The binder covers a patch of strand and loop on a copper-binding protein of the plastocyanin/azurin family from Pseudomonadota. Exposed aromatic rings lie among acidic side chains on this surface, with a basic loop to one side. The binder is an antibody Fv.

Target sequence: MLNKSITIFIAFLLSLSASANEMANVSIKKFEFIPKEITVKKGTKIRWTNNEKRQYHNVWFEEQGVPEPDYFFPEEYFEMEFNEVGTFPYRCGPHPKMTGVVIVTD

Starting Fv: VH: EVQLVESGGGLVQPGGSLRLSCAASGFTEGGGRMNWVRQAPGKGLEWVANIFGSEGTTYYVDSVRGRFTISRDNAKNSLYLQMNSLRAEDTAVYYCARIDRGIIYGETTEKTYWGQGTLVTVSS VL: DIQMTQSPSTLSASVGDRVTITCRASQSGIYRLAWYQQKPRKAPKLLIYKASTLQSGVPSRFSGSGSGTEFTLTISSLQPDDFATYYCQQSNITSITFGGGTKVEIK

Modelled complex:
Amino acid sequence: MLNKSITIFIAFLLSLSASANEMANVSIKKFEFIPKEITVKKGTKIRWTNNEKRQYHNVWFEEQGVPEPDYFFPEEYFEMEFNEVGTFPYRCGPHPKMTGVVIVTD
Amino acid sequence: EVQLVESGGGLVQPGGSLRLSCAASGFTEGGGRMNWVRQAPGKGLEWVANIFGSEGTTYYVDSVRGRFTISRDNAKNSLYLQMNSLRAEDTAVYYCARIDRGIIYGETTEKTYWGQGTLVTVSS
Amino acid sequence: DIQMTQSPSTLSASVGDRVTITCRASQSGIYRLAWYQQKPRKAPKLLIYKASTLQSGVPSRFSGSGSGTEFTLTISSLQPDDFATYYCQQSNITSITFGGGTKVEIK
Repeated sequence: MLNKSITIFIAFLLSLSASANEMANVSIKKFEFIPKEITVKKGTKIRWTNNEKRQYHNVWFEEQGVPEPDYFFPEEYFEMEFNEVGTFPYRCGPHPKMTGVVIVTD
Repeated sequence: EVQLVESGGGLVQPGGSLRLSCAASGFTEGGGRMNWVRQAPGKGLEWVANIFGSEGTTYYVDSVRGRFTISRDNAKNSLYLQMNSLRAEDTAVYYCARIDRGIIYGETTEKTYWGQGTLVTVSS
Repeated sequence: DIQMTQSPSTLSASVGDRVTITCRASQSGIYRLAWYQQKPRKAPKLLIYKASTLQSGVPSRFSGSGSGTEFTLTISSLQPDDFATYYCQQSNITSITFGGGTKVEIK
């Protein structure tokens, strides 16, 4: 009985993108997050802009256990910096079918 | 530095027309609602109209609906108010105002910018 | 359409007094409540937004409170620079409504 315990030391060259000034944008219109799925590098700021005519929304990372954030009106925004690698689904609080995903990579 | 500067006020007869302008400078980002707010002599503040972004959605107080038209020219960073069928009760100082609101890291922020105002007098 | 009823319309006070101004909305709803200060022949200045959040650069003697339909601006110890007219303001998706104003005068 030989179970192979292979310890692989991978010398991982971390190419850290040090650009903390990058901004990605998600538009909110017709009860949709556009794009629905967005992939960004670690350290990116994302701005959600409400482009509805008459509807407030919010951006709620409910699965992360955070409280529901304040609403923002047309022409207003919600902004957040993403500093951890992972997959972060979110939704609008008042509109449960209105969903999106942030994917953060190295 | 951020500035809003109104112009185009003056004396006009009832039934006449006037066009107000507001030059915006020093803003690092577009968006936000642009507004006209007026104040009759010795009276309180009254919101008149706003215009959203480049798509141009507009709202008006009932007393000016159909007579006033708000517009913007993004290339010139300018806001306008076309005032037609003017009445004595339209006499006021007219302010250009921008209200920027957002939520940054879970905290609501608000910044407001006002011009110095331009006087419109509607009198026979 | 939300109307804002502000009281009192005029208030006489001395330097050092605690001043309280109230504002009542005609109905509840989703809107934002702000307080502005205005001096003669000048544009309004934002003091407080979201009912109770003090704007940057505004002295800590100003505070706001309230929710729903009842809101209060308090000046804890009136200073000479505080003699002015104060307005509450609601804003919702479509419109903005100001209260009638409160003129704070020297006694």

Numbering is sequential along each chain rather than by an antibody scheme. Binder residues are marked VH or VL, and unmarked residues belong to the target. All structures here are computed, and each change in binding reflects a model's assessment of the interface, not a measurement.

At the start, CDR-H3 lies along a target strand, with VH I103 and VH Y105 making backbone hydrogen bonds to it. CDR-H2 meets R54, P74 and E75, while the VL loops cover Y56, Y71 and F73 and form salt bridges with D70 and E76. This Fv is the current lead until another design displaces it.

The first design, VH T109Y + VL R32N, is predicted to bind worse, and the model cannot place it reliably. VH T109 only grazes Y77, whereas VL R32 hydrogen-bonds to the Y71 backbone, rests on F73 and pairs with E76. Asparagine lacks both the charge and the reach of arginine, making it the likelier cause, although the swaps are not separated. Neither is kept.

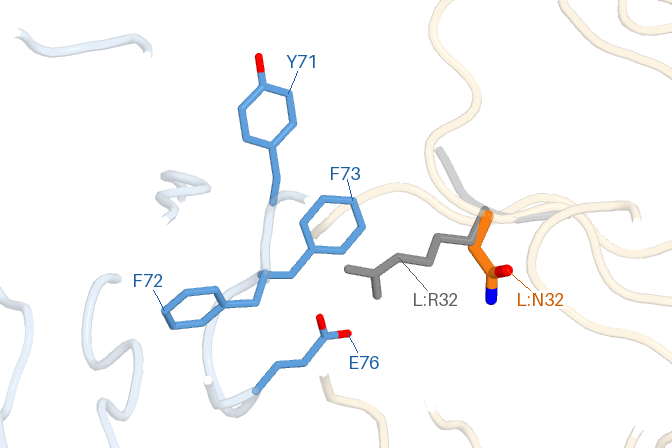
VL R32N, overlaid on the earlier pose near Y71, F73 and E76, with the old side chain gray, the new one orange and target residues blue. Dashes in these pictures mark polar contacts in a single prediction; the description keeps to bonds found in a majority of the models.

With VH T57E + VH I99F + VL Y31M, computed binding goes up. VH E57 forms a salt bridge with R54, where threonine only brushed K53. VL M31 settles against Y56 and F73, perhaps fitting between the rings better than tyrosine, and VH F99 comes just within reach of E76. VH R33 and VH S54 gain hydrogen bonds to E75, while VH R101 loses its salt bridge to E76 and VL I30 leaves Y56 and Y71. The credit cannot be divided, and all three swaps enter the current lead.

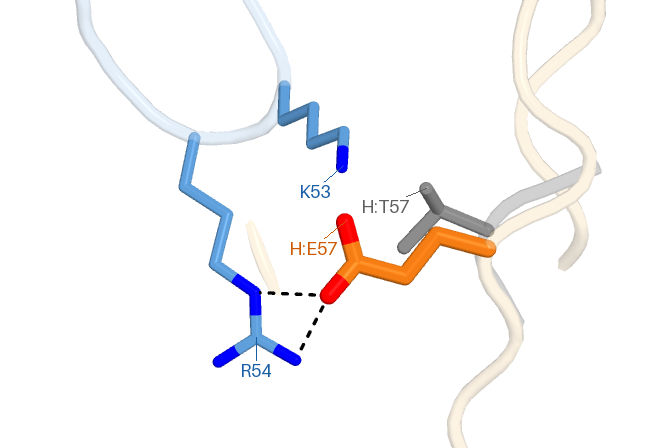
VH T57E beside K53 and R54, with the old binder overlaid on the new pose.

VH F52K + VL R32W is far less likely to bind, by the model, and yields no trustworthy pose. The ring of VH F52 lies against P74 and E75, and lysine would put a flexible charge in its place, near the basic K53 and R54. Tryptophan might still cover F73, but it cannot replace the salt bridge from VL R32 to E76.

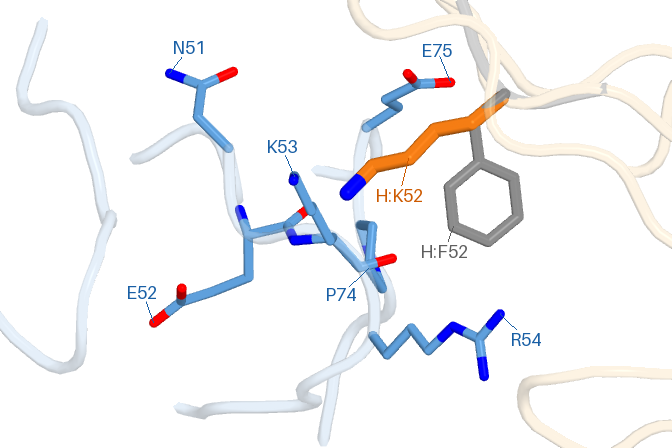
VH F52K, overlaid on the earlier pose near K53, R54, P74 and E75.

VH I103K + VL I93S also comes out far behind in the prediction, with its placement uncertain. VH I103 sits against D70, F72 and F78 while its backbone pairs with Y77 and E79. VL I93 spans R54, Q55, Y56, F73 and P74. Making both side chains polar probably strips nonpolar cover from the aromatic patch, though either swap could be responsible.

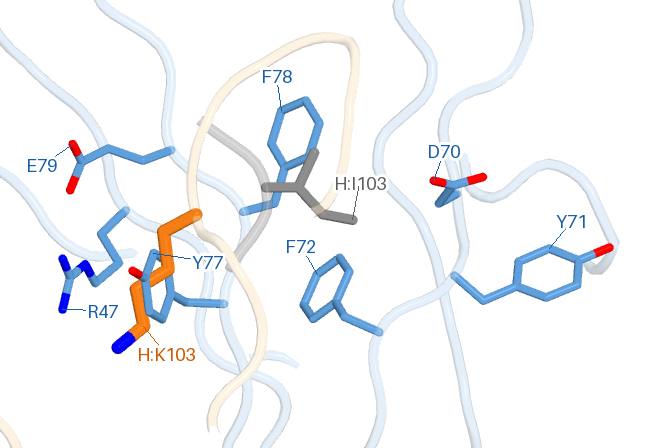
VH I103K, overlaid on the earlier pose among D70, F72, Y77, F78 and E79.

For VH R101N + VH G102W + VL R32E, computed binding falls steeply and no dependable pose emerges. VH R101 hydrogen-bonds to the Y71 backbone and touches E76, while VH G102 merely skims Y77. The design removes two positive charges from an acidic area, turns the salt-bridge partner of E76 into another acid, and adds a bulky ring. Any of these could contribute.

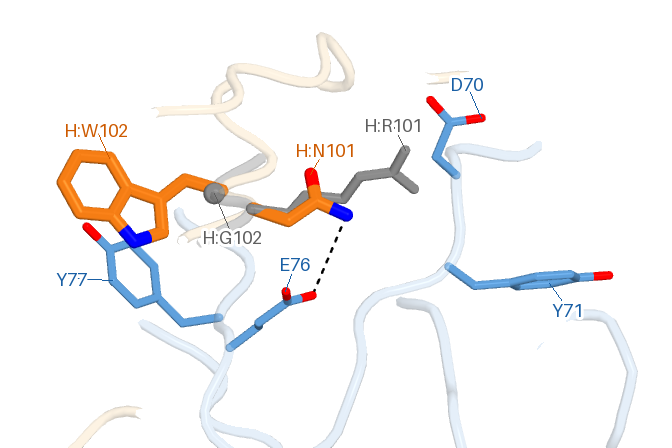
VH R101N and VH G102W with D70, Y71, E76 and Y77.

VH E57D leaves predicted binding about the same. Aspartate still forms the salt bridge with R54, so this site seems to tolerate a shorter acid. The current lead keeps glutamate.

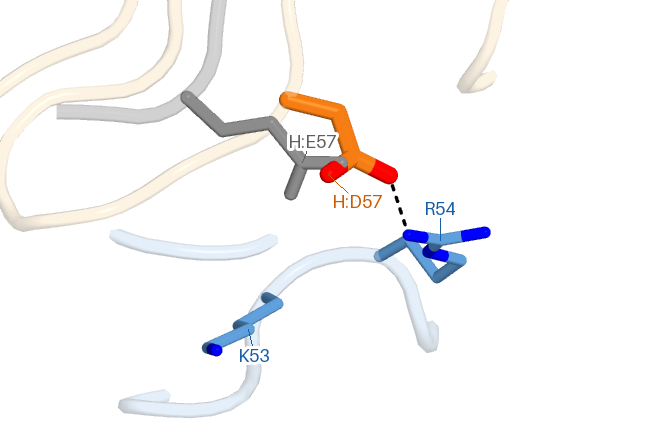
VH E57D next to K53 and R54.

VH G102Q is predicted to bind more tightly and joins the current lead. Where glycine hardly reached Y77, glutamine lies against it and forms a hydrogen bond. A slender side chain with a polar tip suits a tyrosine, which offers both a flat ring and hydrogen bonding. Because this swap is made alone, the gain can be assigned to it.

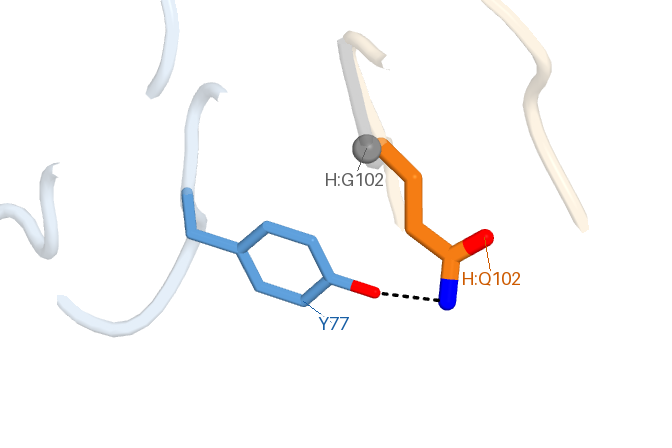
VH G102Q beside Y77.

The prediction hardly moves for VH E29S. Serine gives up the salt bridge to R47 and finds no stable partner, and VH F52 slips off E75. The salt bridge evidently adds little, perhaps because water competes for it at the edge of the interface. The swap is not adopted.

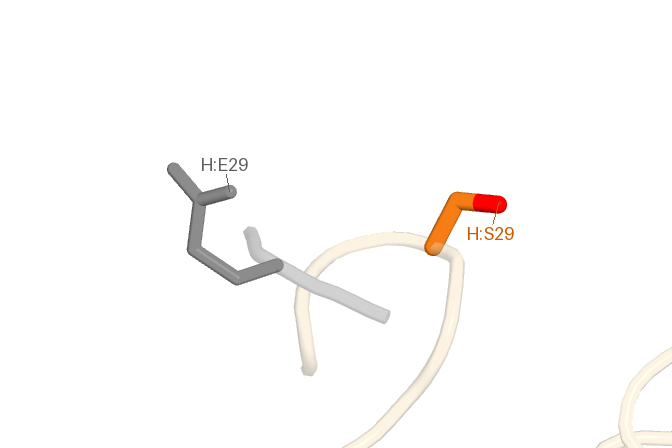
VH E29S, with the old binder overlaid on the new pose and no target residue near enough to draw.

VH R33K + VH I103F + VH T108D is predicted to bind more weakly. Position 33 of VH touches the target only lightly with either residue. VH F103 extends its packing to Y71 and Y77 but loses the backbone bond to Y77, and VH Q102 loses its hold on that tyrosine too. VH D108 sets a negative charge beside D70, where threonine made a hydrogen bond. Repulsion and a disturbed loop plausibly outweigh the gains, which include a salt bridge from VH R101 to D70 and packing by VH Y105 on V66 and F78.

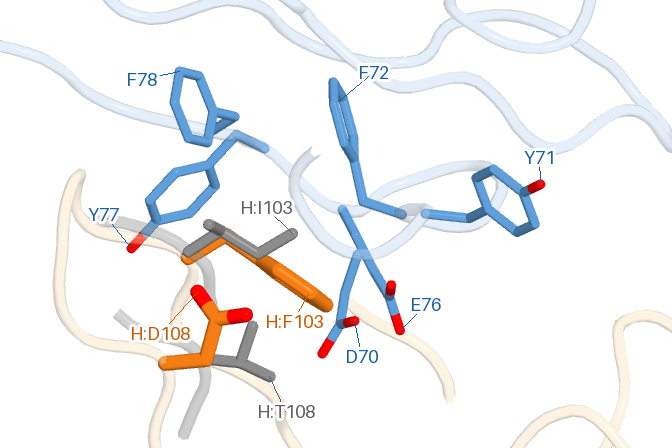
VH I103F and VH T108D with D70, Y71, F72, Y77 and F78.

Computed binding goes down with VH F52Y + VH Q102G. Tyrosine lies on P74 and E75 just as phenylalanine does, but the return to glycine forfeits the packing and hydrogen bond to Y77. VH R101 regains contact with E76, apparently without compensating. Given the earlier result for glutamine alone, its removal is the probable cause.

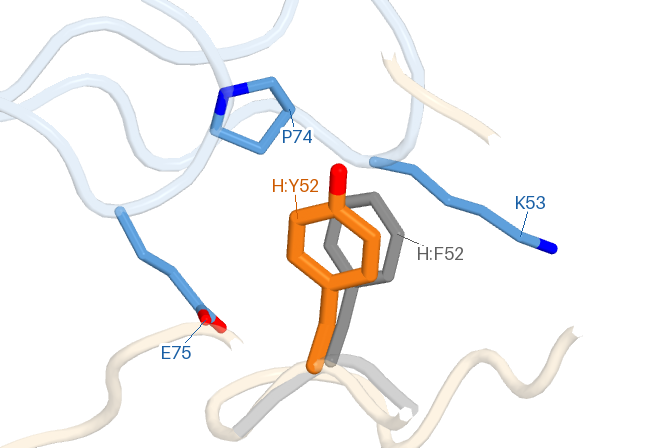
VH F52Y near K53, P74 and E75.

VH Y59F comes out level in the prediction. Either ring rests against R54, suggesting that the hydroxyl contributes little, and the current lead is unchanged.

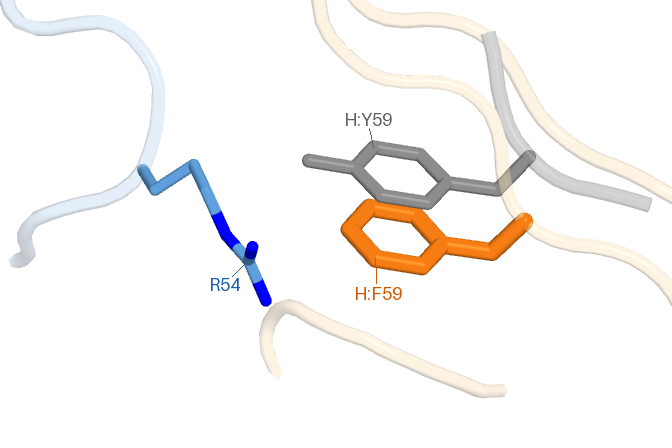
VH Y59F beside R54.

VL K50P + VL I93T is predicted to bind much worse, and the model finds no convincing pose. Proline cannot reproduce the salt bridge from VL K50 to D70 and may distort CDR-L2. Threonine keeps the branched shape of VL I93 but offers a smaller, more polar surface to Y56, F73 and P74. Their separate costs are unknown.

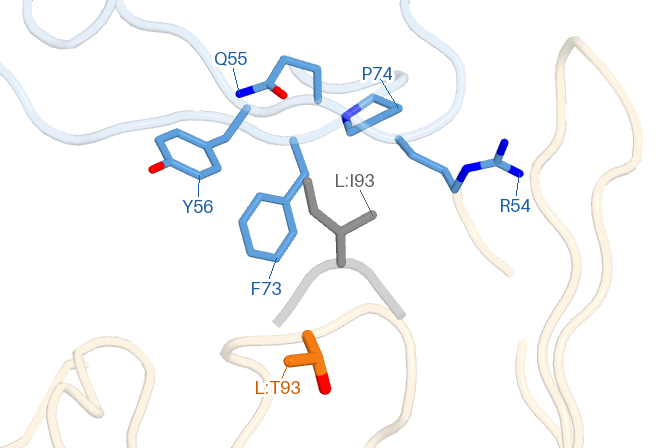
VL I93T, overlaid on the earlier pose near R54, Q55, Y56, F73 and P74.

VH E57K + VH G106M makes no clear difference to computed binding. VH E57 is only loosely associated with K53 and R54 in the current lead, and lysine brings a like charge near R54. VH M106 reaches V66, P67 and P69, whereas glycine just brushed M80, but VH I103 loses its backbone bond to Y77. These effects may cancel or may all be small. Neither swap is retained.

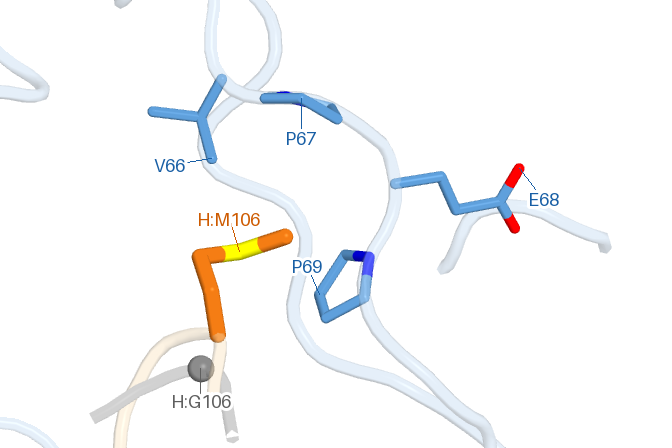
VH G106M with V66, P67, E68 and P69.

By the model, VH R101K + VL R32N is much less likely to bind, and its pose is unresolved. Lysine preserves the charge of VH R101 but may miss its hydrogen bond to the Y71 backbone. Asparagine again removes the arginine that lies on F73 and pairs with E76. Every design replacing VL R32 has lost a reliable pose, which implicates that residue, though it is never swapped alone.

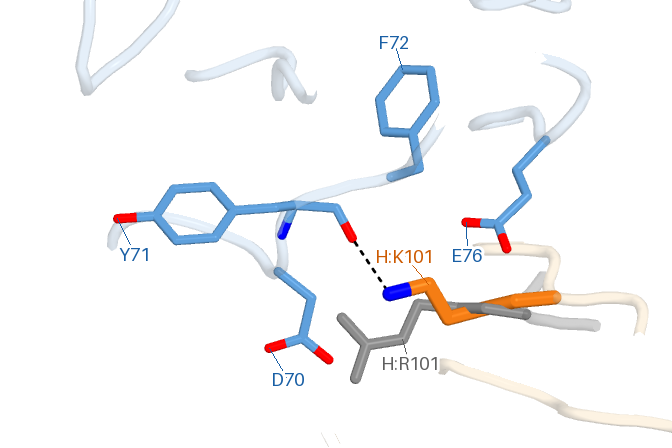
VH R101K near D70, Y71, F72 and E76.

With VH S54T, predicted binding holds steady. Threonine keeps the backbone and side-chain hydrogen bonds to E75, and its extra methyl group brings no evident benefit. Serine stays.

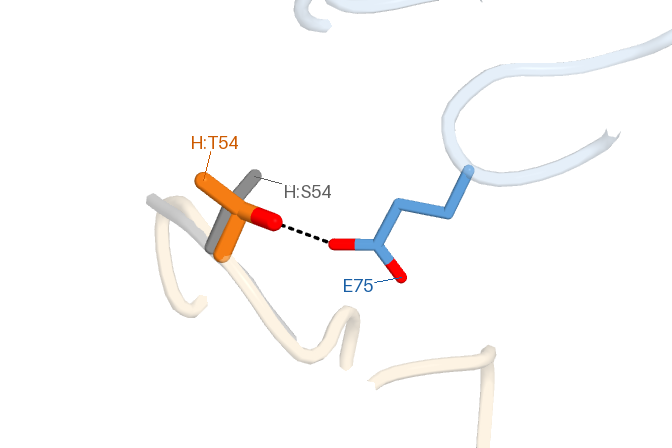
VH S54T beside E75.

VH Y59R + VH Y105A comes out ahead in the prediction, a result the local contacts do not explain. VH R59 trades ring packing on R54 for a like charge beside it. VH A105 keeps the backbone bond to E79 but abandons M80 and E81. Elsewhere, VH R33 gains a hydrogen bond to the P74 backbone and packs against E76, and VH E57 moves onto K53, while VH F52 and VH S54 lose contacts with E75. Removing the rings may let the Fv seat itself differently. Both swaps pass into the current lead.

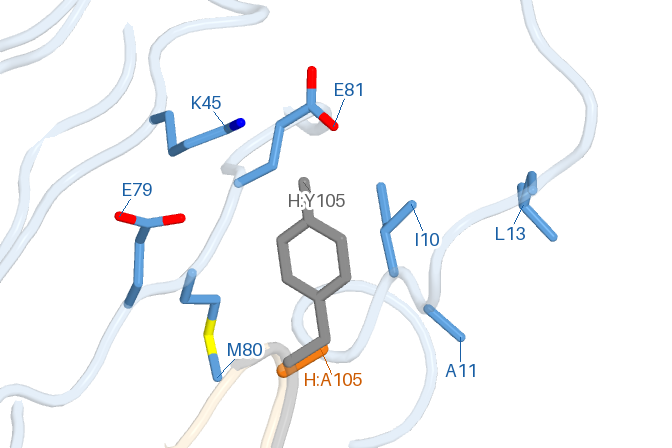
VH Y105A with K45, E79, M80 and E81, and nearby I10, A11 and L13.

VH I104M + VL I93F is predicted to bind far more weakly. Position 104 of VH remains marginal, grazing E79 and now K45. VL F93 keeps the contacts of isoleucine and adds Y56, but VL M31 stops packing on Y71, as does VL K50 on D70. The larger ring may push the VL loops out of place, although these shifts seem modest for so large a drop.

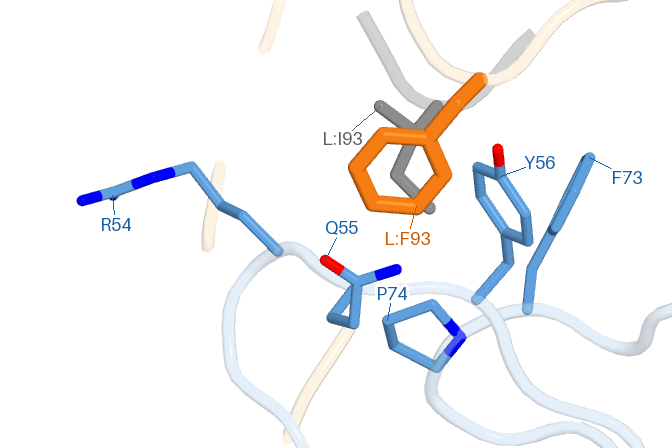
VL I93F among R54, Q55, Y56, F73 and P74.

VH F99M is predicted to bind worse. Both side chains only skirt E76, so direct contact does not account for the loss. VH D100 now lies near E76, acid against acid, which suggests that phenylalanine helps hold the base of CDR-H3 in position. The current lead keeps it.

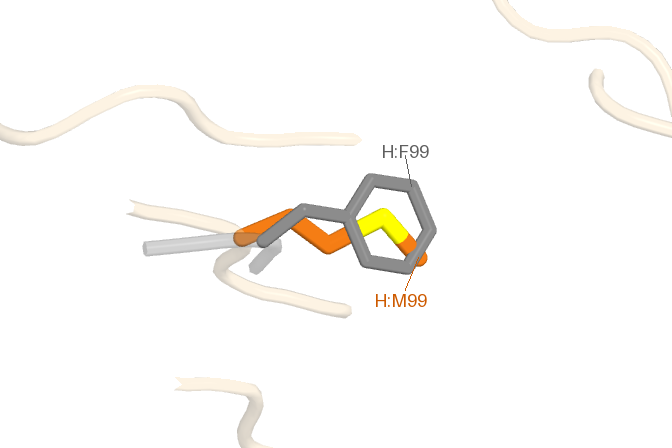
VH F99M, with no target residue near enough to draw.

The best design overall carries VH T57E + VH Y59R + VH I99F + VH G102Q + VH Y105A + VL Y31M. It is predicted to bind far better than the starting Fv, although the model is only moderately confident of its interface.

Final Fv: VH: EVQLVESGGGLVQPGGSLRLSCAASGFTEGGGRMNWVRQAPGKGLEWVANIFGSEGETRYVDSVRGRFTISRDNAKNSLYLQMNSLRAEDTAVYYCARFDRQIIAGETTEKTYWGQGTLVTVSS VL: DIQMTQSPSTLSASVGDRVTITCRASQSGIMRLAWYQQKPRKAPKLLIYKASTLQSGVPSRFSGSGSGTEFTLTISSLQPDDFATYYCQQSNITSITFGGGTKVEIK

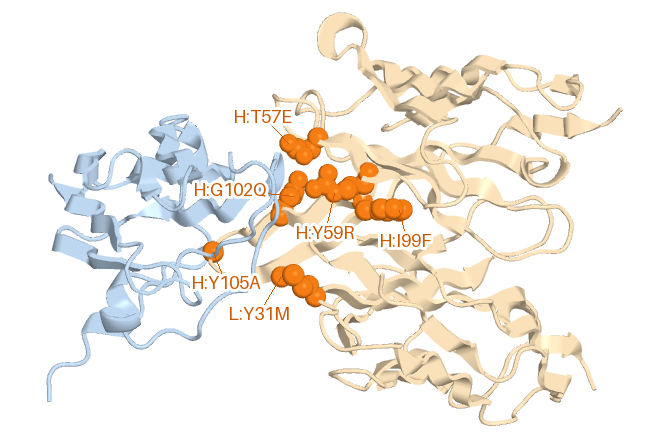
The whole final complex, with the target pale blue, the binder pale orange and side chains that differ from the start as orange spheres.

For this target, the predictions favor a binder that pairs its backbone with the strand at Y77 and E79 and covers the neighbouring aromatics with nonpolar side chains of moderate size. Isoleucine at VH 103 serves F72 and F78, while isoleucine at VL 93 and methionine at VL 31 share F73 and its surroundings. Around the acidic residues, the favored arrangement has VL R32 at E76, VL K50 and VH T108 at D70, and VH R101 at the Y71 backbone, with the ring of VH F52 on P74. These preferences rest on combined swaps. The most direct evidence supports glutamine at VH 102 against Y77 and phenylalanine at VH 99, which probably acts by supporting the loop.

The edges are more permissive in the model. VH 29, 54, 57 and 59 accept substitutions, and position 105 of VH keeps its backbone bond without a large side chain. The predictions argue against removing the positive charge facing E76, placing an acid beside D70, or making the central isoleucines polar or bulkier, even when a larger residue touches more of the target.